The surface this nanobody covers on its target, an Immunity protein 63 domain-containing protein from Eubacteriales, is built mostly from helices and loops, with aromatic side chains among acidic ones.

Target: MLDTRYYEGYEGEGEVKVWSEENGNEDGIVIWIGFFNTILEGCFSSEFQKNGIIECYFNQDGFYDEKWEMKYPHIVLEELKRFNEKLLDTRNEEIIKKSKEVVEQLVSFINMAVRNEKNIYVEYD

Starting nanobody: QVQLQESGGGLVQAGGSLRLSCAASGSSISNDDLGWYRQAPGKQRELVAVIIGSRTEYADSVKGRFTISRDNAKNTVYLQMDSLRPEDTAVYYCNAIDTSGRIRSYWGQGTQVTVSS

The predicted pose of the binder on its target:
């Protein structure tokens, strides 16, 4: 089941889907690009890690990439757990609140998928 | 549609400097997420430096030596490369991610950087 709470109301704008598959069913989270970019800002490090969330986000190959496999989810988890709202440029309370919720949901989802030995995919649209 | 064109590559001695430019045309990249990649012969393409909003981040191998920046008035992104090493030899590509609607990614054609020992 896809959690779309963090994209509803933003149809037509960019989305990031983080998901896994089981028996043809998709589990994951669909995120408005604004919340996702806020999360990246809050996870700031002057040095990004190979196979981390920054590289994952930029590893699109052309206009038509459909999905990307998160090969090293523990690296992404370490990055997401660094989220610090004090690093954010925005002072919009709703954006901050929702971005924090998304970080928590992503960490929970990735942990569960890793524990269940599922592949995790990221798709931008 | 955005078109990206890299320039500024060339041959330089180890310890030298180069400044790469990536000029965008067709649309503004002032709100895009921006990156530089490089690919050496026979190796996988690797991300080198990024701009996301007001923040810049770097690969470990170049941090302290490379600086990514943008000039919105010129619709151009830059990579200043200092203290160059032979292992920096690669084709360098710029990348822009447009998030103003559906997410779209644009790539330049690349510029060659060769660092002699």
């Amino acid at each position: 089941m896809l959690d779309t709470r963090y994209y509803e109301g933003y149809e037509g704008e960019g989305e990031v889907k983080v998901w896994s598959e089981e028996n043809g069913n998709e589990d994951g989270i669909v995120i408005w690009i604004g919340f996702f970019n806020t999360i990246l800002e809050g996870c700031f490090s002057s040095e990004f890690q190979k196979n981390g969330i920054i590289e994952c986000y930029f590893n699109q190959d052309g206009f038509y990439d459909e999905k990307w496999e998160m090969k090293y989810p523990h690296i992404v988890l370490e990055e997401l757990k660094r989220f610090n709202e004090k690093l954010l440029d925005t002072r919009n309370e709703e954006i901050i609140k929702k971005s924090k919720e998304v970080v928590e949901q992503l960490v929970s989802f990735i942990n569960m998928a890793v524990r269940n030995e599922k592949n995790i995919y990221v798709e931008y649209d | 549609q955005v078109q990206l064109q890299e320039s500024g590559g060339g041959l330089v001695q180890a310890g030298g400097s180069l400044r790469l430019s990536c000029a965008a045309s067709g649309s503004s990249i002032s709100n895009d997420d921006l990156g530089w990649y490089r690919q050496a012969p026979g190796k996988q393409r690797e991300l080198v430096a990024v701009i996301i909003g007001s923040r810049t981040e770097y690969a470990d191998s170049v941090k302290g030596r490379f600086t990514i920046s943008r000039d919105n008035a010129k619709n151009t992104v830059y990579l200043q490369m200092d203290s160059l090493r032979p292992e920096d030899t690669a084709v360098y590509y710029c990348n822009a991610i447009d998030t103003s609607g559906r997410i779209r990614s644009y790539w330049g054609q690349g510029t060659q950087v060769t660092v002699s020992s």

Numbering runs sequentially along each chain, not by an antibody scheme. Every structure and effect on binding here comes from computation, not experiment. Substitutions are always in the binder.

We begin with D33Y+Y58T+T99M. In CDR1, Asp33 hydrogen-bonds to target Asn37 and Tyr57; in CDR2, Tyr58 pairs its backbone with target Ser46 and Phe48; in CDR3, Thr99 rests on target Ile33. Per the model, this mutant greatly impairs recognition. No reliable pose emerges, though a ring may be too bulky at 33.

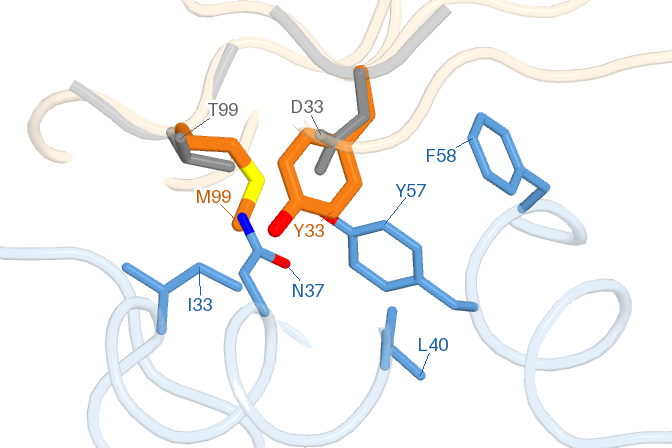
D33Y and T99M overlaid on the starting pose near target Ile33, Asn37 and Tyr57, with old side chains gray, new ones orange and target residues blue. Here and below, any dashes link polar atoms that lie close in one sampled model; the description keeps to bonds found in a majority of the models.

D33E+L34R+I51V lengthens that same aspartate and changes Leu34 and Ile51, which only graze target Phe58. The predicted verdict is a much poorer binder. The pose is uncertain, but glutamate may overshoot the aspartate's partners.

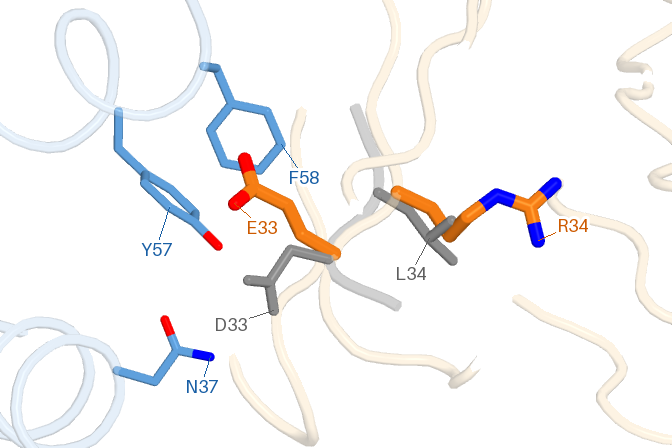
D33E and L34R overlaid on the starting pose beside target Asn37, Tyr57 and Phe58.

L34A+T99V+S105G alters Leu34, Thr99 and Ser105, the last lying against target Gln60. Binding would probably be about unchanged. Val99 still rests on target Ile33 and Gly105 merely brushes Tyr64, so neither lost hydroxyl seems essential.

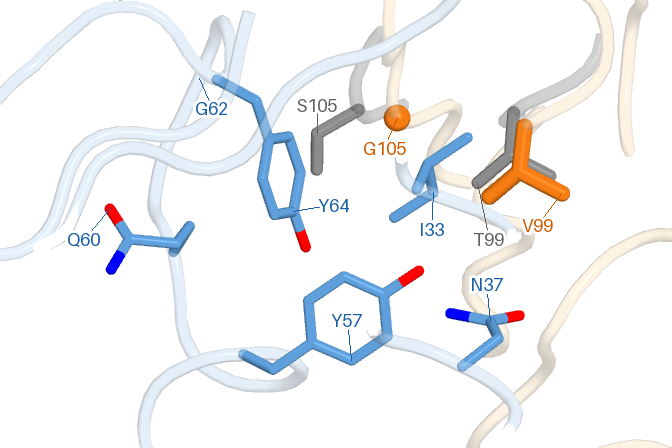
T99V and S105G with target Ile33, Gln60 and Tyr64.

Next is E57Q+I103L+S105W. Glu57 lies along the target's Phe44–Phe48 loop, Ile103 touches target Gly14, Ile33, Tyr124 and Asp125, and Ser105 meets Gln60. Predicted affinity goes up, and this becomes the best design so far. Gln57 adds hydrogen bonds to target Ser45 and the Glu47 backbone, Leu103 keeps Ile33 and Tyr124, and Trp105 reaches Tyr57, Gln60 and Tyr124. An amide can donate hydrogen bonds and carries no charge beside Glu47, but the tryptophan could matter as much.

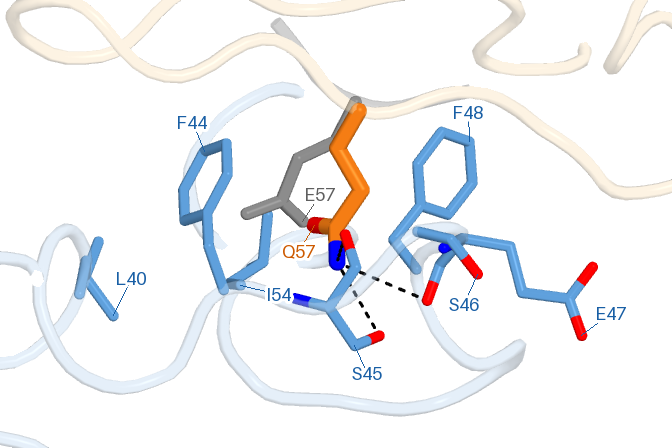
E57Q against the target loop from Phe44 to Phe48.

On that background, L34F+I97W+R104H changes Leu34, Ile97, which sits on target Tyr57 and Phe58, and Arg104, which lies on Tyr64. The model classes it as strongly affinity-reducing. It cannot be placed with confidence; tryptophan may crowd the two target rings.

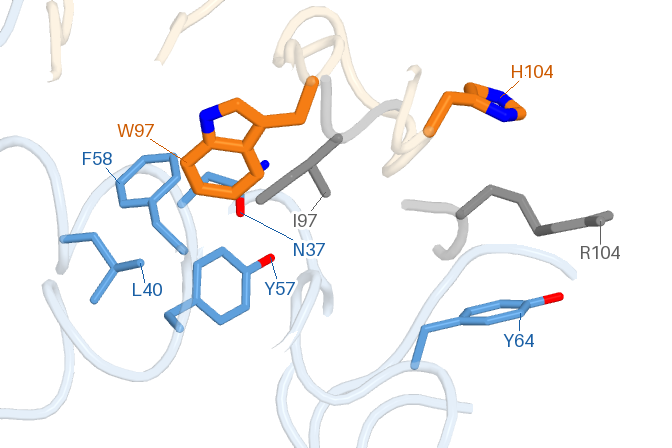
I97W and R104H near target Tyr57, Phe58 and Tyr64.

D33N+T99P+W105S changes Asp33, still bonded to target Asn37 and Tyr57, and Thr99 on Ile33, and removes the tryptophan from Tyr57, Gln60 and Tyr124. Recognition is predicted to improve greatly, making this the best design so far. Asn33 keeps both hydrogen bonds, Pro99 packs against target Asn37, and Ser105 has no lasting contact. Binder Ile97 now also reaches target Asp61 and Gly62. Shedding another negative charge and stiffening CDR3 could both help, though their shares are unknown. Trp105 is evidently dispensable here.

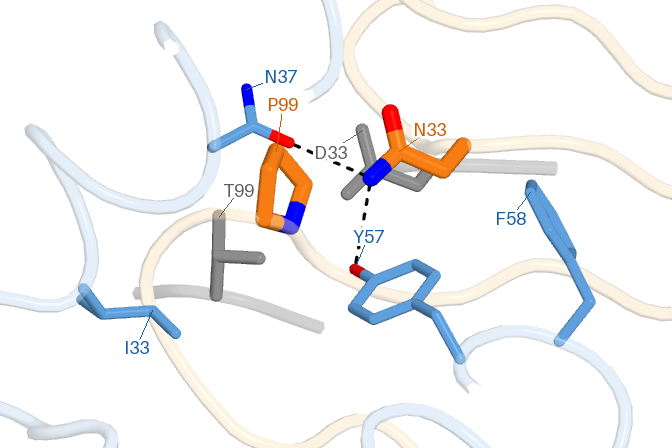
D33N and T99P with target Ile33, Asn37, Tyr57 and Phe58.

With Asn33, Gln57, Pro99 and Leu103 carried forward, N33Y+V50F+I97F puts rings at three positions that all touch target Phe58. Modelled binding is far worse. No convincing pose is found, perhaps because this patch has no room for them.

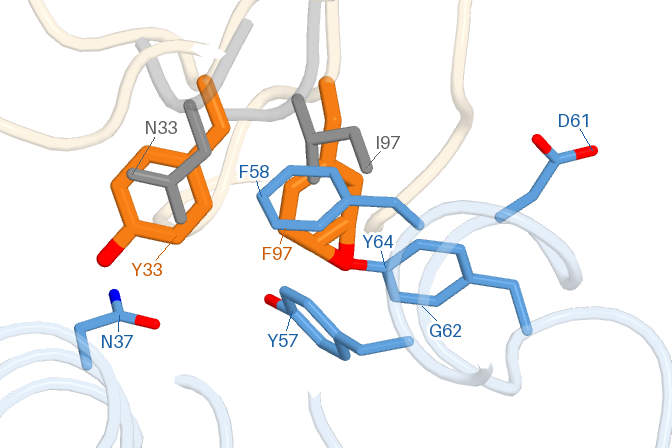
I97F and N33Y around target Asn37, Tyr57 and Phe58.

N33D+G53E+Y58H restores the aspartate by target Asn37 and Tyr57, replaces a glycine skimming Glu41 and Asp89, and changes the backbone-paired Tyr58. Binding would probably be badly compromised. Asp33 misses target Asn37, Glu53 brings its charge close to Asp89, and His58 loses the pairing. Repulsion and lost hydrogen bonds plausibly add up.

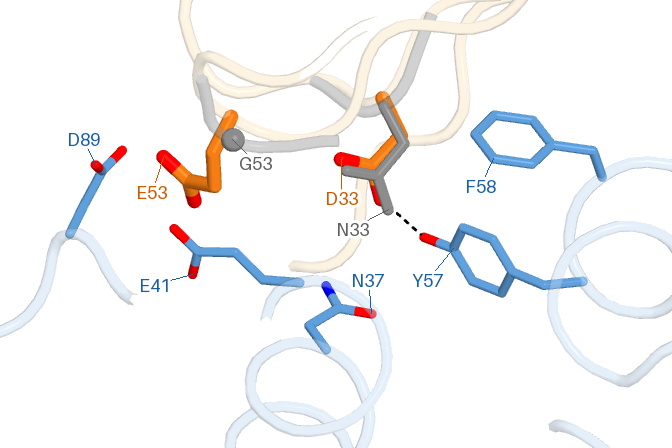
N33D and G53E with target Asn37, Glu41, Tyr57 and Asp89.

In I52W+I97M+R104D, the original Ile52 nestles among target Leu40, Glu41, Ile54 and Phe58, Ile97 spans Tyr57, Phe58, Asp61 and Gly62, and Arg104 now forms salt bridges with Asp61 and Asp65. Predicted affinity falls sharply. Trp52 touches more residues, but the pose shifts and binder Asn33 loses its bond to target Asn37. Met97 keeps only the two rings, and Asp104 loses both bridges. Bulk and charge reversal are both likely costs.

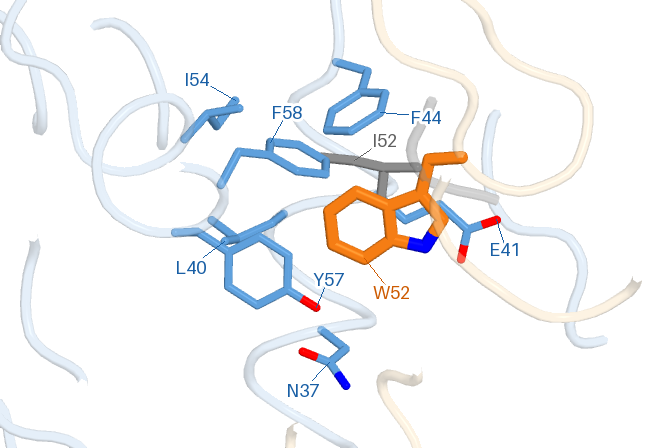
I52W among target Leu40, Glu41, Phe44, Ile54 and Phe58.

I51V+T56I+R102I involves peripheral residues: Ile51 grazes target Phe58, Thr56 grazes Phe44 to Ser46, and Arg102 has no stable partner. The model marks it as strongly affinity-reducing. The new side chains make hardly any contact, which explains little, but binder Tyr58 loses its backbone pairing, suggesting a disturbed CDR2.

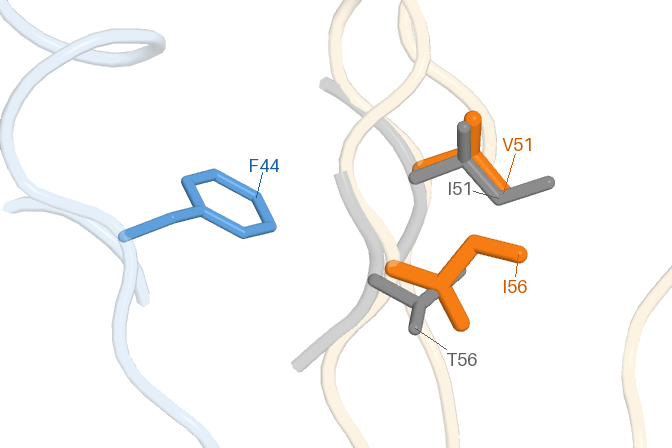
T56I and I51V near target Phe44.

G53D+Y58W+R104I revisits the glycine by target Glu41 and Asp89, the paired tyrosine and the bridging arginine. Recognition probably suffers greatly. Trp58 preserves the pairing, but Asp53 sits close to both target acids and Ile104 cannot form salt bridges, so electrostatics is the likelier cause.

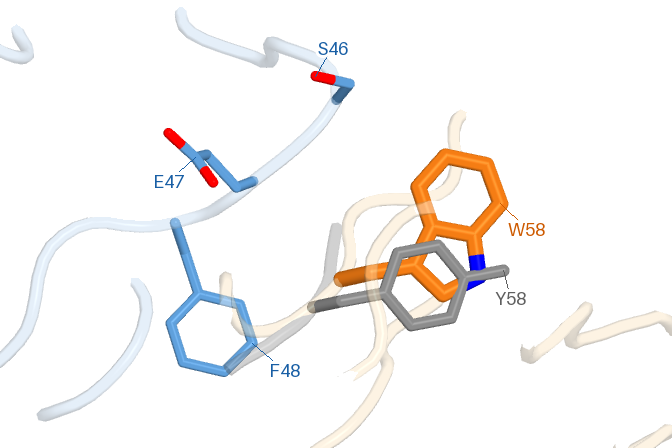
Y58W beside target Ser46, Glu47 and Phe48.

N33M+I52E+L103V replaces the hydrogen-bonding Asn33, the well-packed Ile52, and Leu103, which no longer holds a steady contact. The predicted verdict is a severely impaired binder. Its placement is unresolved, but methionine lacks the amide's bonding groups, and glutamate should suit target Leu40, Phe58 and Glu41 poorly.

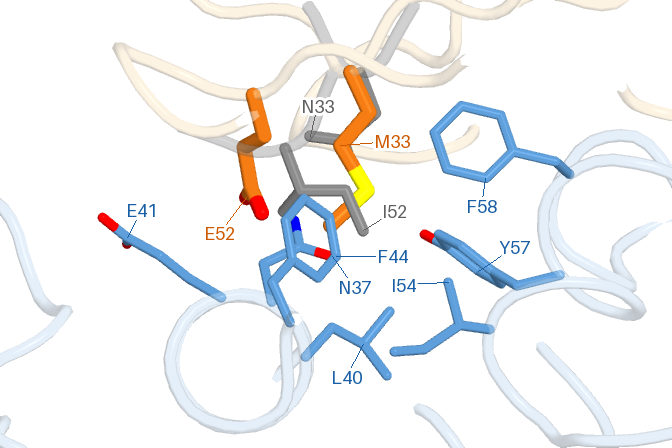
I52E and N33M near target Asn37, Leu40, Glu41 and Phe58.

S54V+R55K+Y58I changes Ser54, hydrogen-bonded to target Asp89, Arg55, lying on Phe44 and Leu87, and the paired Tyr58. Binding would probably be much weaker. Lys55 keeps its packing, but Val54 only leans on Asp89 and Ile58 pairs with Ser46 alone. The missing hydrogen bonds may account for it.

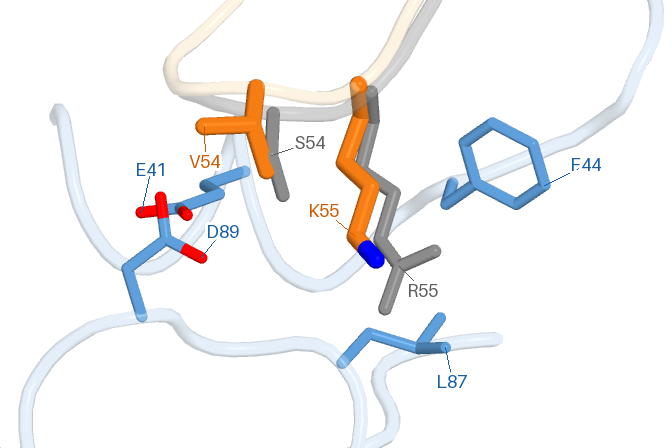
R55K and S54V with target Phe44, Leu87 and Asp89.

N33P+P99I+R102P alters the two residues meeting target Asn37, along with the free Arg102. Predicted affinity drops steeply. Pro33 still packs on target Tyr57 and Phe58 but makes no hydrogen bonds, Ile99 moves to Ile33, and Pro102 makes only glancing contact. Binder Ile97 loses target Asp61 and Gly62, so relocating the proline may also reshape CDR3.

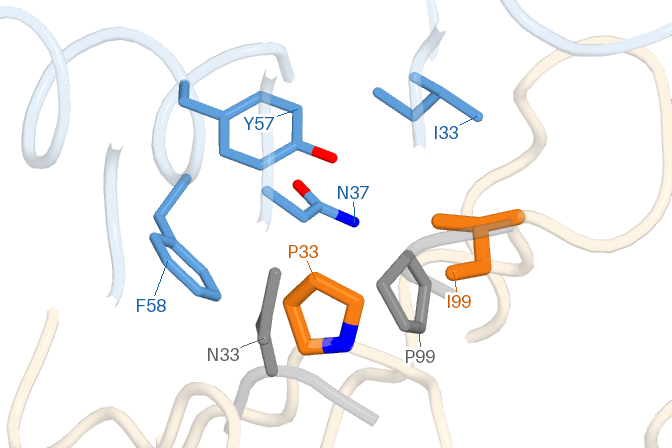
N33P and P99I with target Ile33, Asn37, Tyr57 and Phe58.

N33W+R55I+R102H changes Asn33 at target Asn37 and Tyr57, Arg55 on Phe44 and Leu87, and Arg102 again. The computed classification is strongly affinity-reducing. There is no dependable pose, as with every other enlargement at 33.

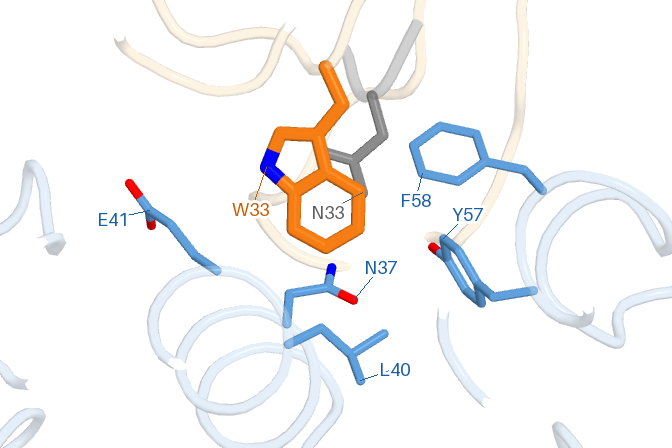
N33W near target Asn37, Tyr57 and Phe58.

In L34D+G35S+G53F, the first two positions just brush target Phe58, and the glycine at 53 skirts Glu41 and Asp89. Per the model, recognition is greatly impaired, and the complex is poorly defined. Position 53 may lack room for a side chain, and an acid at 34 could unsettle the nanobody's own core.

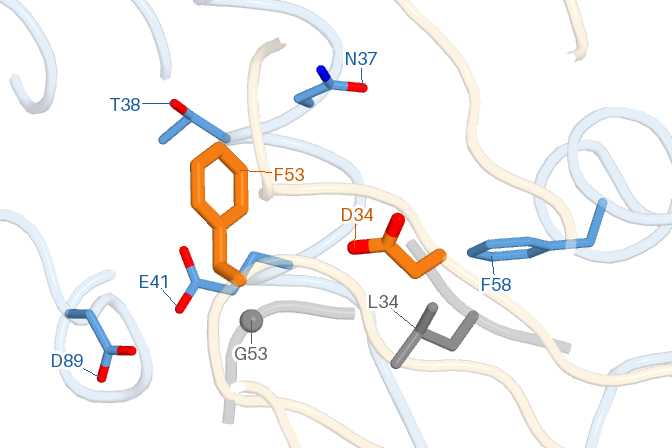
G53F and L34D near target Glu41, Phe58 and Asp89.

The best design overall is D33N+E57Q+T99P+I103L, predicted to bind far better than the start, with a confidently modelled interface.

Final nanobody: QVQLQESGGGLVQAGGSLRLSCAASGSSISNDNLGWYRQAPGKQRELVAVIIGSRTQYADSVKGRFTISRDNAKNTVYLQMDSLRPEDTAVYYCNAIDPSGRLRSYWGQGTQVTVSS

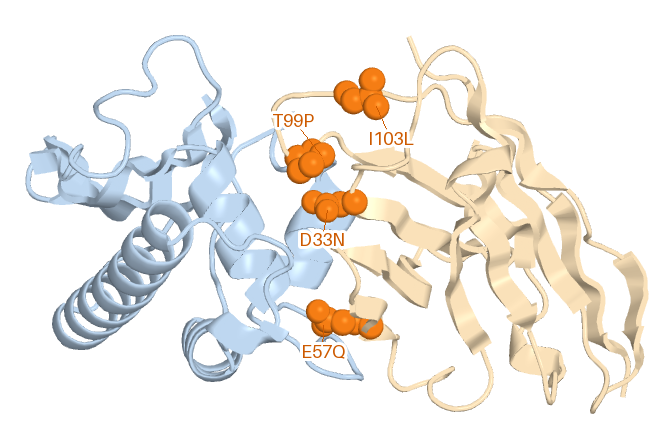
The final complex, with the target pale blue, the binder pale orange and the changed side chains as orange spheres.

Since the substitutions always come in groups, what this target wants is an inference. The predictions favor covering target Tyr57 and Phe58 with moderate aliphatic side chains, namely binder Val50, Ile52 and Ile97, supported by the unvaried framework residues Tyr37 and Leu47. They favor a compact amide at 33 for target Asn37 and Tyr57, proline at 99, and glutamine at 57 beside an intact backbone pairing at Tyr58. Around the acidic rim, they favor glycine at 53, Ser54 for target Asp89, and Arg104 for Asp61 and Asp65. They argue against extra bulk at 33, 50, 52, 53 and 97, and against new negative charge facing the target's acids.